# Mutating a minibinder against Escherichia coli PhnN

The starting design was a 68-residue helical minibinder, set with its first and third helices against ribose 1,5-bisphosphate phosphokinase PhnN from Escherichia coli. All structures and outcomes described here are a model's predictions, plausible but unverified by measurement.

Target sequence: MMGKLIWLMGPSGSGKDSLLAELRLREQTQLLVAHRYITRDASAGSENHIALSEQEFFTRAGQNLLALSWHANGLYYGVGVEIDLWLHAGFDVLVNGSRAHLPQARARYQSALLPVCLQVSPEILRQRLENRGRENASEINARLARAARYTPQDCHTLNNDGSLRQSVDTLLTLIHQKEKHHACL

Starting binder sequence: NSEEFNSLQDGIFQVMGRGTNTPADRREYRRLLRRLERLERRIVGDPDMEHTLDEVRHYQRVLRKKLA

The two are predicted to dock like this:
Amino acid sequence: MMGKLIWLMGPSGSGKDSLLAELRLREQTQLLVAHRYITRDASAGSENHIALSEQEFFTRAGQNLLALSWHANGLYYGVGVEIDLWLHAGFDVLVNGSRAHLPQARARYQSALLPVCLQVSPEILRQRLENRGRENASEINARLARAARYTPQDCHTLNNDGSLRQSVDTLLTLIHQKEKHHACL
Amino acid sequence: NSEEFNSLQDGIFQVMGRGTNTPADRREYRRLLRRLERLERRIVGDPDMEHTLDEVRHYQRVLRKKLA
């Protein structure tokens, strides 16, 4: 019984990083959060990633050791082929996904892929962006407009207006429901 | 177009992963660069391909640097 690859997406301010961090801390026996390989210093950014040099990345990608690989914003990103072993062993695998590279993930994983997009109501997202204090009103309005059109077609939505615990529980419930439905077929 | 870009990207990762710059490697860089240039001409002006166009241009710069 193969597990599901959960491709977790969400706009800036949706709480994706916090959700991933919380899931990494929980004791889950059949759910793993994959570390992405990124050509970024290990201490940079908020993501717990595996830092590679560009040459290390190209060597691994060129030897088919990355299941998915891409470039964005001056960086190379990869998901290692180890997730294939984990899925085959029956683990569900959660990946920090991107909207732009969802078609690549769909092509490789097909029915094993579970694309999930976090949603936050405009009112809550505005509050979160204002409380951070990093953006002016014009920048906040631009982020709200972008978030309103973020969700890809044929993607499950997960509301993240409430507490982190509620969102984790809802995500785990969604994963278990999809496993039951898939297994019945 | 997206499928051709993914194939091109895979080929680029393979040649860059060798870590060498032999005459045979340079012939492959030129072949990939020509394919990137053809793809660029097909997708320029397509709003649905804006991200792909940025990536095609990124890889053109990468291969041109290897050939310099």

On the binder's first helix, Phe13 nestled among target Phe57, Phe58, Ala61, Ser69 and Tyr76, flanked by contacts from binder Gln9, Gln14 and Met16. From the third helix, Glu55, His58 and Tyr59 covered the target's strand residues His71 and Tyr76.

## Round 1: asparagine 6 to tryptophan

Binder Asn6, in the first helix, only grazed target Gln104. Mutating it to tryptophan was predicted to stabilize the complex, and the change was kept. The indole lay against Pro103, Gln104 and Ala107 on a target helix, probably burying surface that the small amide could not cover.

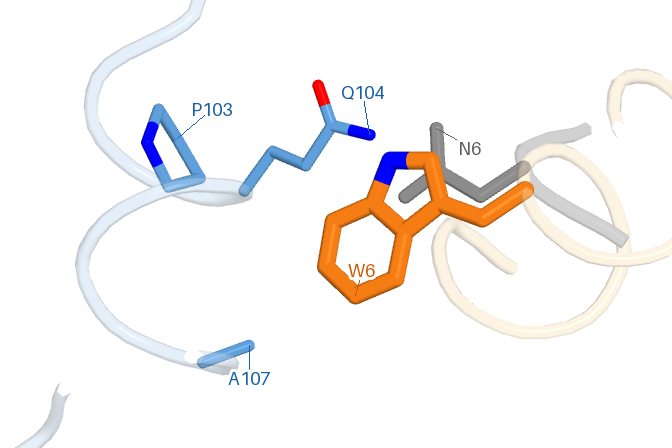
Asparagine 6 (gray) to tryptophan (orange), with target Pro103, Gln104 and Ala107 in blue. Each close-up shows one of several predicted models, with close polar atoms joined by dashes; only those that persist from model to model count as bonds in the text.

## Round 2: glycine 19 to glutamine

Gly19, in a binder loop at the edge of target Gln55, became glutamine. The result was a predicted loss against the best design so far, so glycine stayed. The new side chain hydrogen-bonded to target Gln55, but binder Met16 lost its backbone bond to that residue, and binder Trp6 and His51 gave up some packing. Contacts gained here and elsewhere apparently did not repay those displaced.

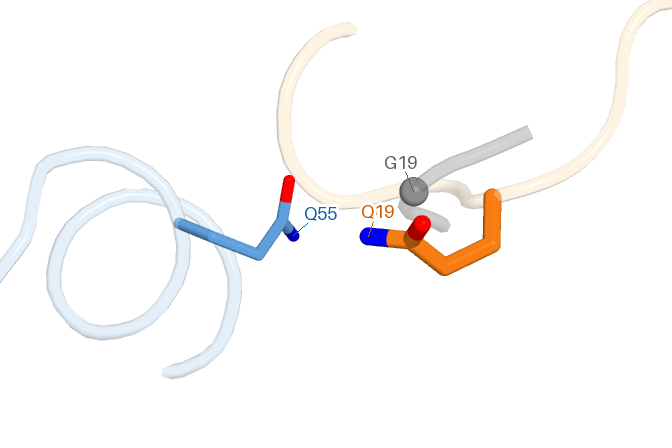
Glycine 19 to glutamine, beside target Gln55.

## Round 3: methionine 16 to leucine and tyrosine 59 to histidine

Binder Met16 rested on target Phe58, with its backbone bonded to target Gln55, while binder Tyr59 leaned on target Tyr76. Replacing them with leucine and histidine, respectively, was predicted to strengthen binding slightly, and both were carried forward.

Leu16 preserved methionine's contacts, whereas His59 hardly reached target Tyr76. Binder His58 now packed against that ring, and binder Glu55 shifted its hydrogen bonding to target His101 and the backbone of target His71. This round alone could not apportion the credit.

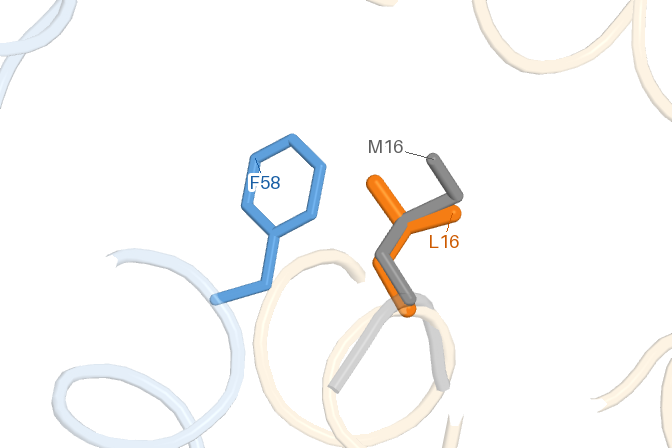
Methionine 16 to leucine, beside target Phe58.

## Round 4: leucine 16 to methionine

Binder Leu16, lying on target Phe58, was returned to methionine with binder His59 left in place. This variant was expected to be a weaker binder, so leucine remained. Methionine made the same contacts, but neighboring Gly17 lost a backbone hydrogen bond to target Thr59. Leucine may seat this end of the helix better, and it probably accounted for the previous gain.

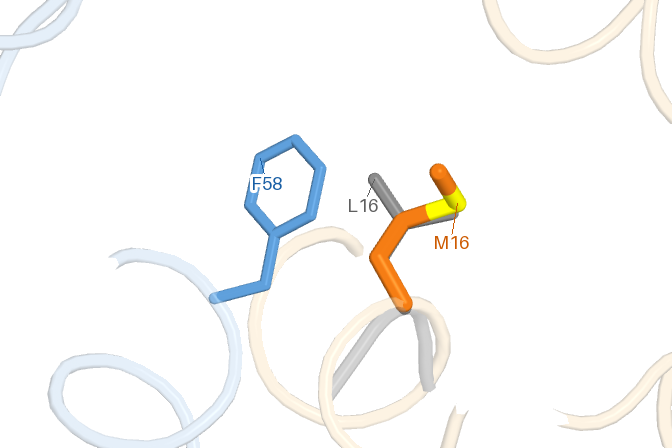
Leucine 16 to methionine, with target Phe58.

## Round 5: phenylalanine 13 to histidine and glycine 19 to threonine

Histidine replaced binder Phe13, which touched target Phe57, Phe58, Ala61 and Tyr76, and threonine replaced binder Gly19 near target Gln55. A large predicted loss followed, and neither was kept.

His13 hydrogen-bonded to target Ser69 and met Trp70 but let go of Phe57 and Ala61. Thr19 found no lasting partner, and the backbone bonds from binder Leu16 and Gly17 to the target disappeared. A smaller, polar ring plausibly suits this hydrophobic patch poorly, although the loop mutation may share the blame.

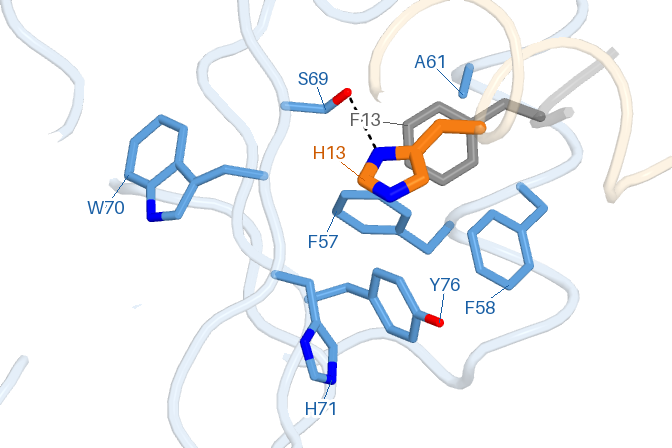
Phenylalanine 13 to histidine, among target Phe57, Phe58, Ala61, Ser69, Trp70, His71 and Tyr76.

## Round 6: tryptophan 6 to histidine

Binder Trp6 spanned target Pro103, Gln104 and Ala107. Histidine in its place was predicted to destabilize the complex and was set aside. It reached only Gln104 of that patch, adding a hydrogen bond there, which suggests that broad nonpolar coverage was worth more than a polar contact.

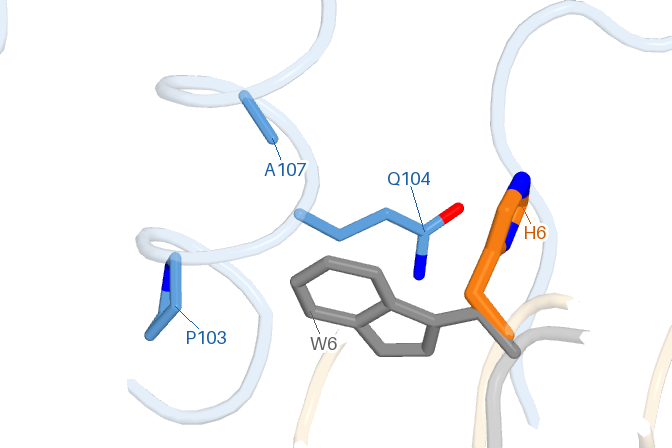
Tryptophan 6 to histidine, with target Pro103, Gln104 and Ala107.

## Round 7: glutamate 55 to asparagine

Binder Glu55, hydrogen-bonded to target His101 and the backbone of target His71, was shortened to asparagine. The mutation was predicted to weaken binding, and glutamate stayed. Asn55 held only the backbone bond, while binder Trp6 slid from target Pro103 and Ala107 toward His101. Glutamate's reach, its charge or both may have mattered.

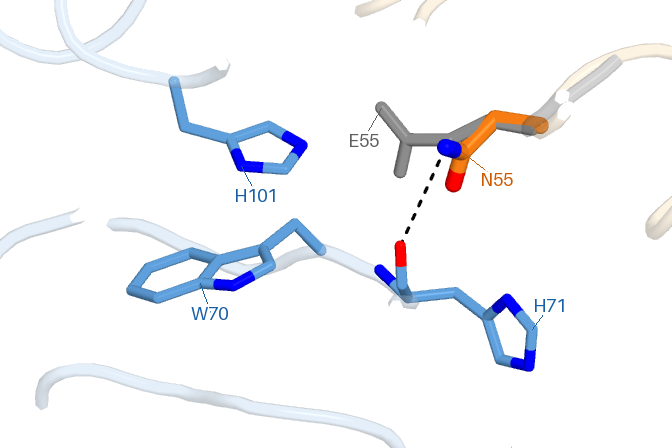
Glutamate 55 to asparagine, near target Trp70, His71 and His101.

## Round 8: glutamine 9 to isoleucine

In the first helix, binder Gln9 hydrogen-bonded to the backbone of target Ser69. With isoleucine there, the design was expected to be a far weaker binder and was dropped. Ile9 made no persistent contact, binder Trp6 left target Pro103 and Ala107, and binder Glu55 lost its bond to the target backbone. A hydrocarbon side chain cannot satisfy a strand's polar backbone, and that link probably helped align the binder.

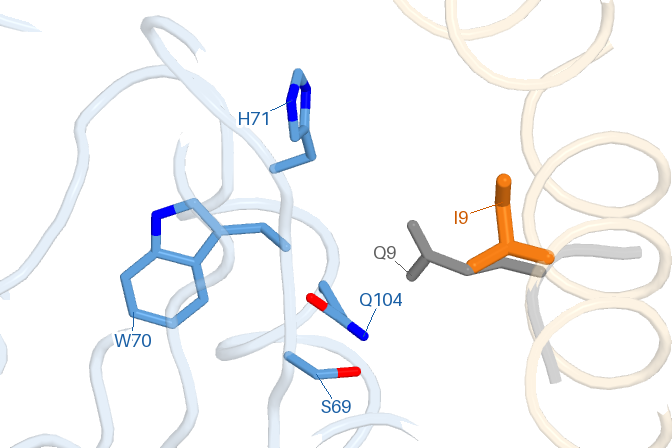
Glutamine 9 to isoleucine, near target Ser69, Trp70, His71 and Gln104.

## Round 9: serine 2 to tryptophan

Ser2, at the start of the binder's first helix, had no regular partner on the target. Tryptophan there gave a slight predicted gain and joined the best design so far. Its ring settled on target Pro103, probably extending the patch already covered by binder Trp6.

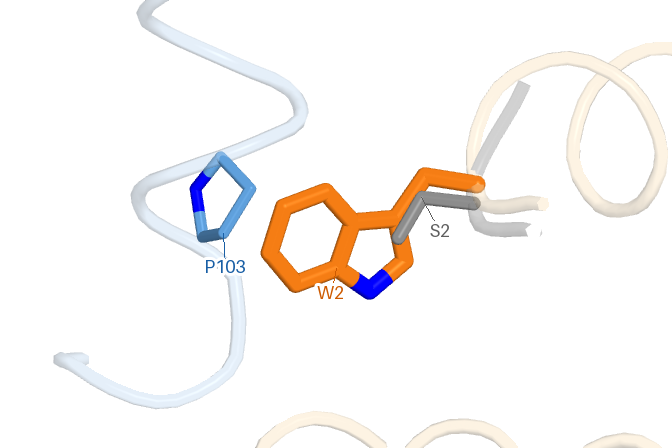
Serine 2 to tryptophan, beside target Pro103.

## Round 10: glutamine 14 to lysine

Binder Gln14, which lay over target Gly62, was exchanged for lysine. Predicted binding was essentially unchanged, and glutamine was retained. Lysine covered the same glycine, so the contact may depend on the aliphatic stem the two share more than on the tip.

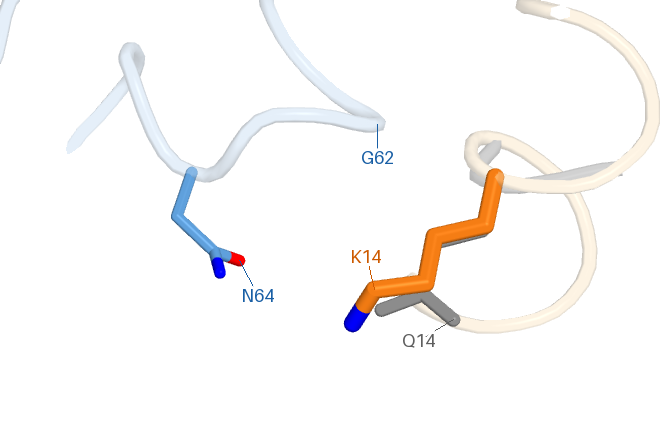
Glutamine 14 to lysine, with target Gly62 and Asn64.

## Round 11: phenylalanine 13 to tyrosine

This mutation added a hydroxyl to binder Phe13, amid target Phe57, Phe58, Ala61 and Tyr76. The complex was predicted to be about as stable as before, so phenylalanine stayed. Tyrosine touched the same residues, suggesting that the six-membered ring did the work and the hydroxyl was merely tolerated.

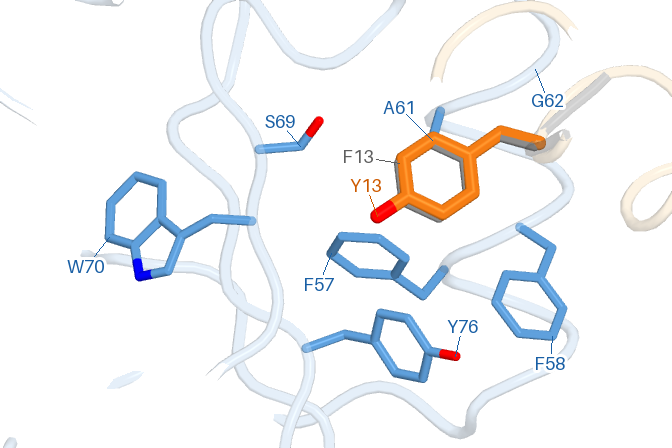
Phenylalanine 13 to tyrosine, among target Phe57, Phe58, Ala61, Gly62, Ser69, Trp70 and Tyr76.

## Round 12: tryptophan 2 to serine and tryptophan 6 to asparagine

Both binder tryptophans touched target Pro103, with Trp6 also covering target Gln104 and Ala107. Restoring the starting serine and asparagine was predicted to weaken binding, so the tryptophans were kept. Ser2 lost touch with the target, Asn6 just brushed target Gln104, and binder Gln9 lost its bond to target Ser69. The large rings may steady the first helix as well as bury surface.

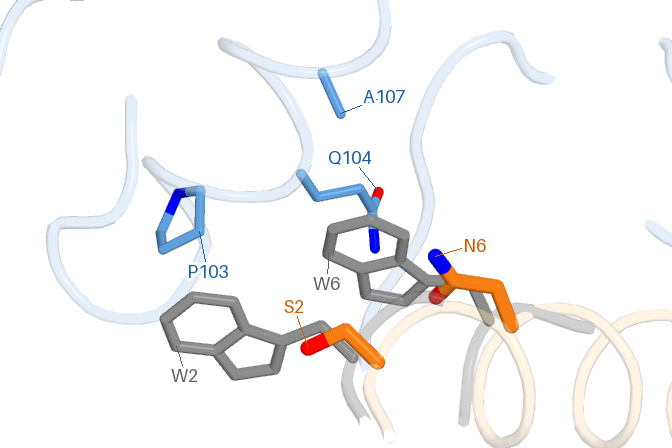
Tryptophan 2 to serine and tryptophan 6 to asparagine, with target Pro103, Gln104 and Ala107.

## Round 13: glutamate 55 to tyrosine

In the best design so far, binder Glu55 bonded to the backbone of target His71. Substituting tyrosine was predicted to destabilize the complex greatly, and it was discarded. The ring lay against target Ser69, Trp70 and His71 and hydrogen-bonded to that serine, yet the bonds to the target backbone from binder positions 55 and 9 both vanished. Its bulk probably disrupted the polar links along the strand.

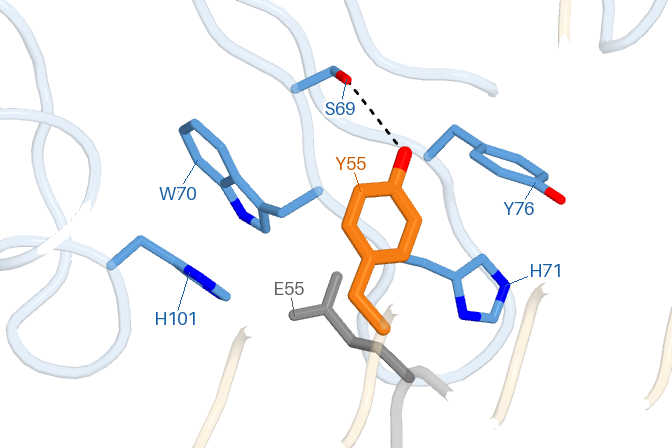
Glutamate 55 to tyrosine, near target Ser69, Trp70, His71, Tyr76 and His101.

## Round 14: tryptophan 6 to serine and glutamate 55 to glutamine

Serine replaced binder Trp6 over target Pro103, Gln104 and Ala107, and glutamine replaced binder Glu55 at the backbone of target His71. Together they brought a predicted loss, and neither was adopted. The new glutamine kept the backbone bond and touched target Trp70, while Ser6 held on to nothing and binder Trp2 spread onto target Gln104 and Ala107. Losing the indole is a likely cause, but the two effects were not separated.

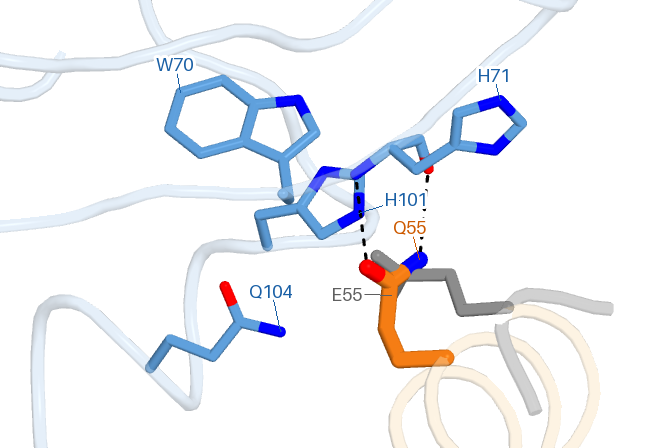
Glutamate 55 to glutamine, near target Trp70, His71, His101 and Gln104.

## Round 15: leucine 16 to lysine

Binder Leu16, against target Phe58 and backbone-bonded to target Gln55, became lysine. Binding was expected to be much the same, and leucine stayed. Lys16 kept both contacts and added a hydrogen bond to target Tyr76, while binder Gln14 came away from target Gly62. Such changes may have offset one another, though the contacts do not fully explain why lysine matched leucine when methionine did not.

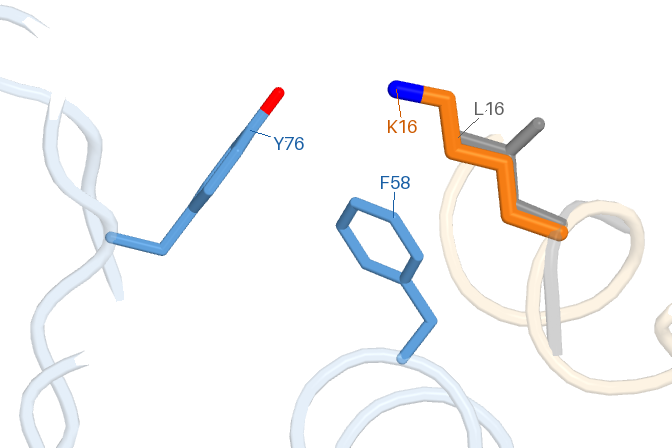
Leucine 16 to lysine, with target Phe58 and Tyr76.

## The resulting design

The best design overall came from round 9, combining serine 2 to tryptophan, asparagine 6 to tryptophan, methionine 16 to leucine and tyrosine 59 to histidine. It was expected to be a far stronger binder than the start, and its interface was modelled with confidence.

Final binder sequence: NWEEFWSLQDGIFQVLGRGTNTPADRREYRRLLRRLERLERRIVGDPDMEHTLDEVRHHQRVLRKKLA

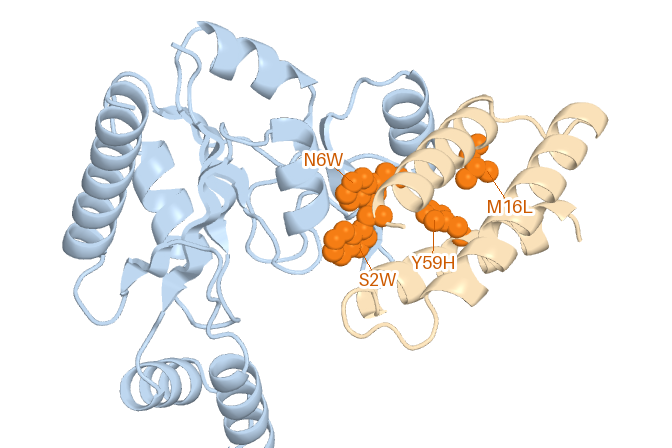
The final complex, with the target pale blue, the binder pale orange and side chains that differ from the start as orange spheres.

## What PhnN wants from a binder

The predictions favor two areas of aromatic packing, with hydrogen bonds to the target strand between them. Binder position 13 suits phenylalanine or tyrosine against target Phe57, Phe58, Ala61 and Tyr76. Position 6 suits tryptophan over target Pro103, Gln104 and Ala107, and another tryptophan at position 2 adds a little. Binder Gln9 and Glu55 provide the long polar side chains that reach the backbone of target Ser69 and His71.

Elsewhere on the binder, the predictions accept glutamine or lysine at 14, prefer leucine or lysine to methionine at 16, and favor keeping glycine at 19. They argue against smaller residues at 6, isoleucine at 9, asparagine or tyrosine at 55, and new contacts that come at the expense of existing backbone hydrogen bonds.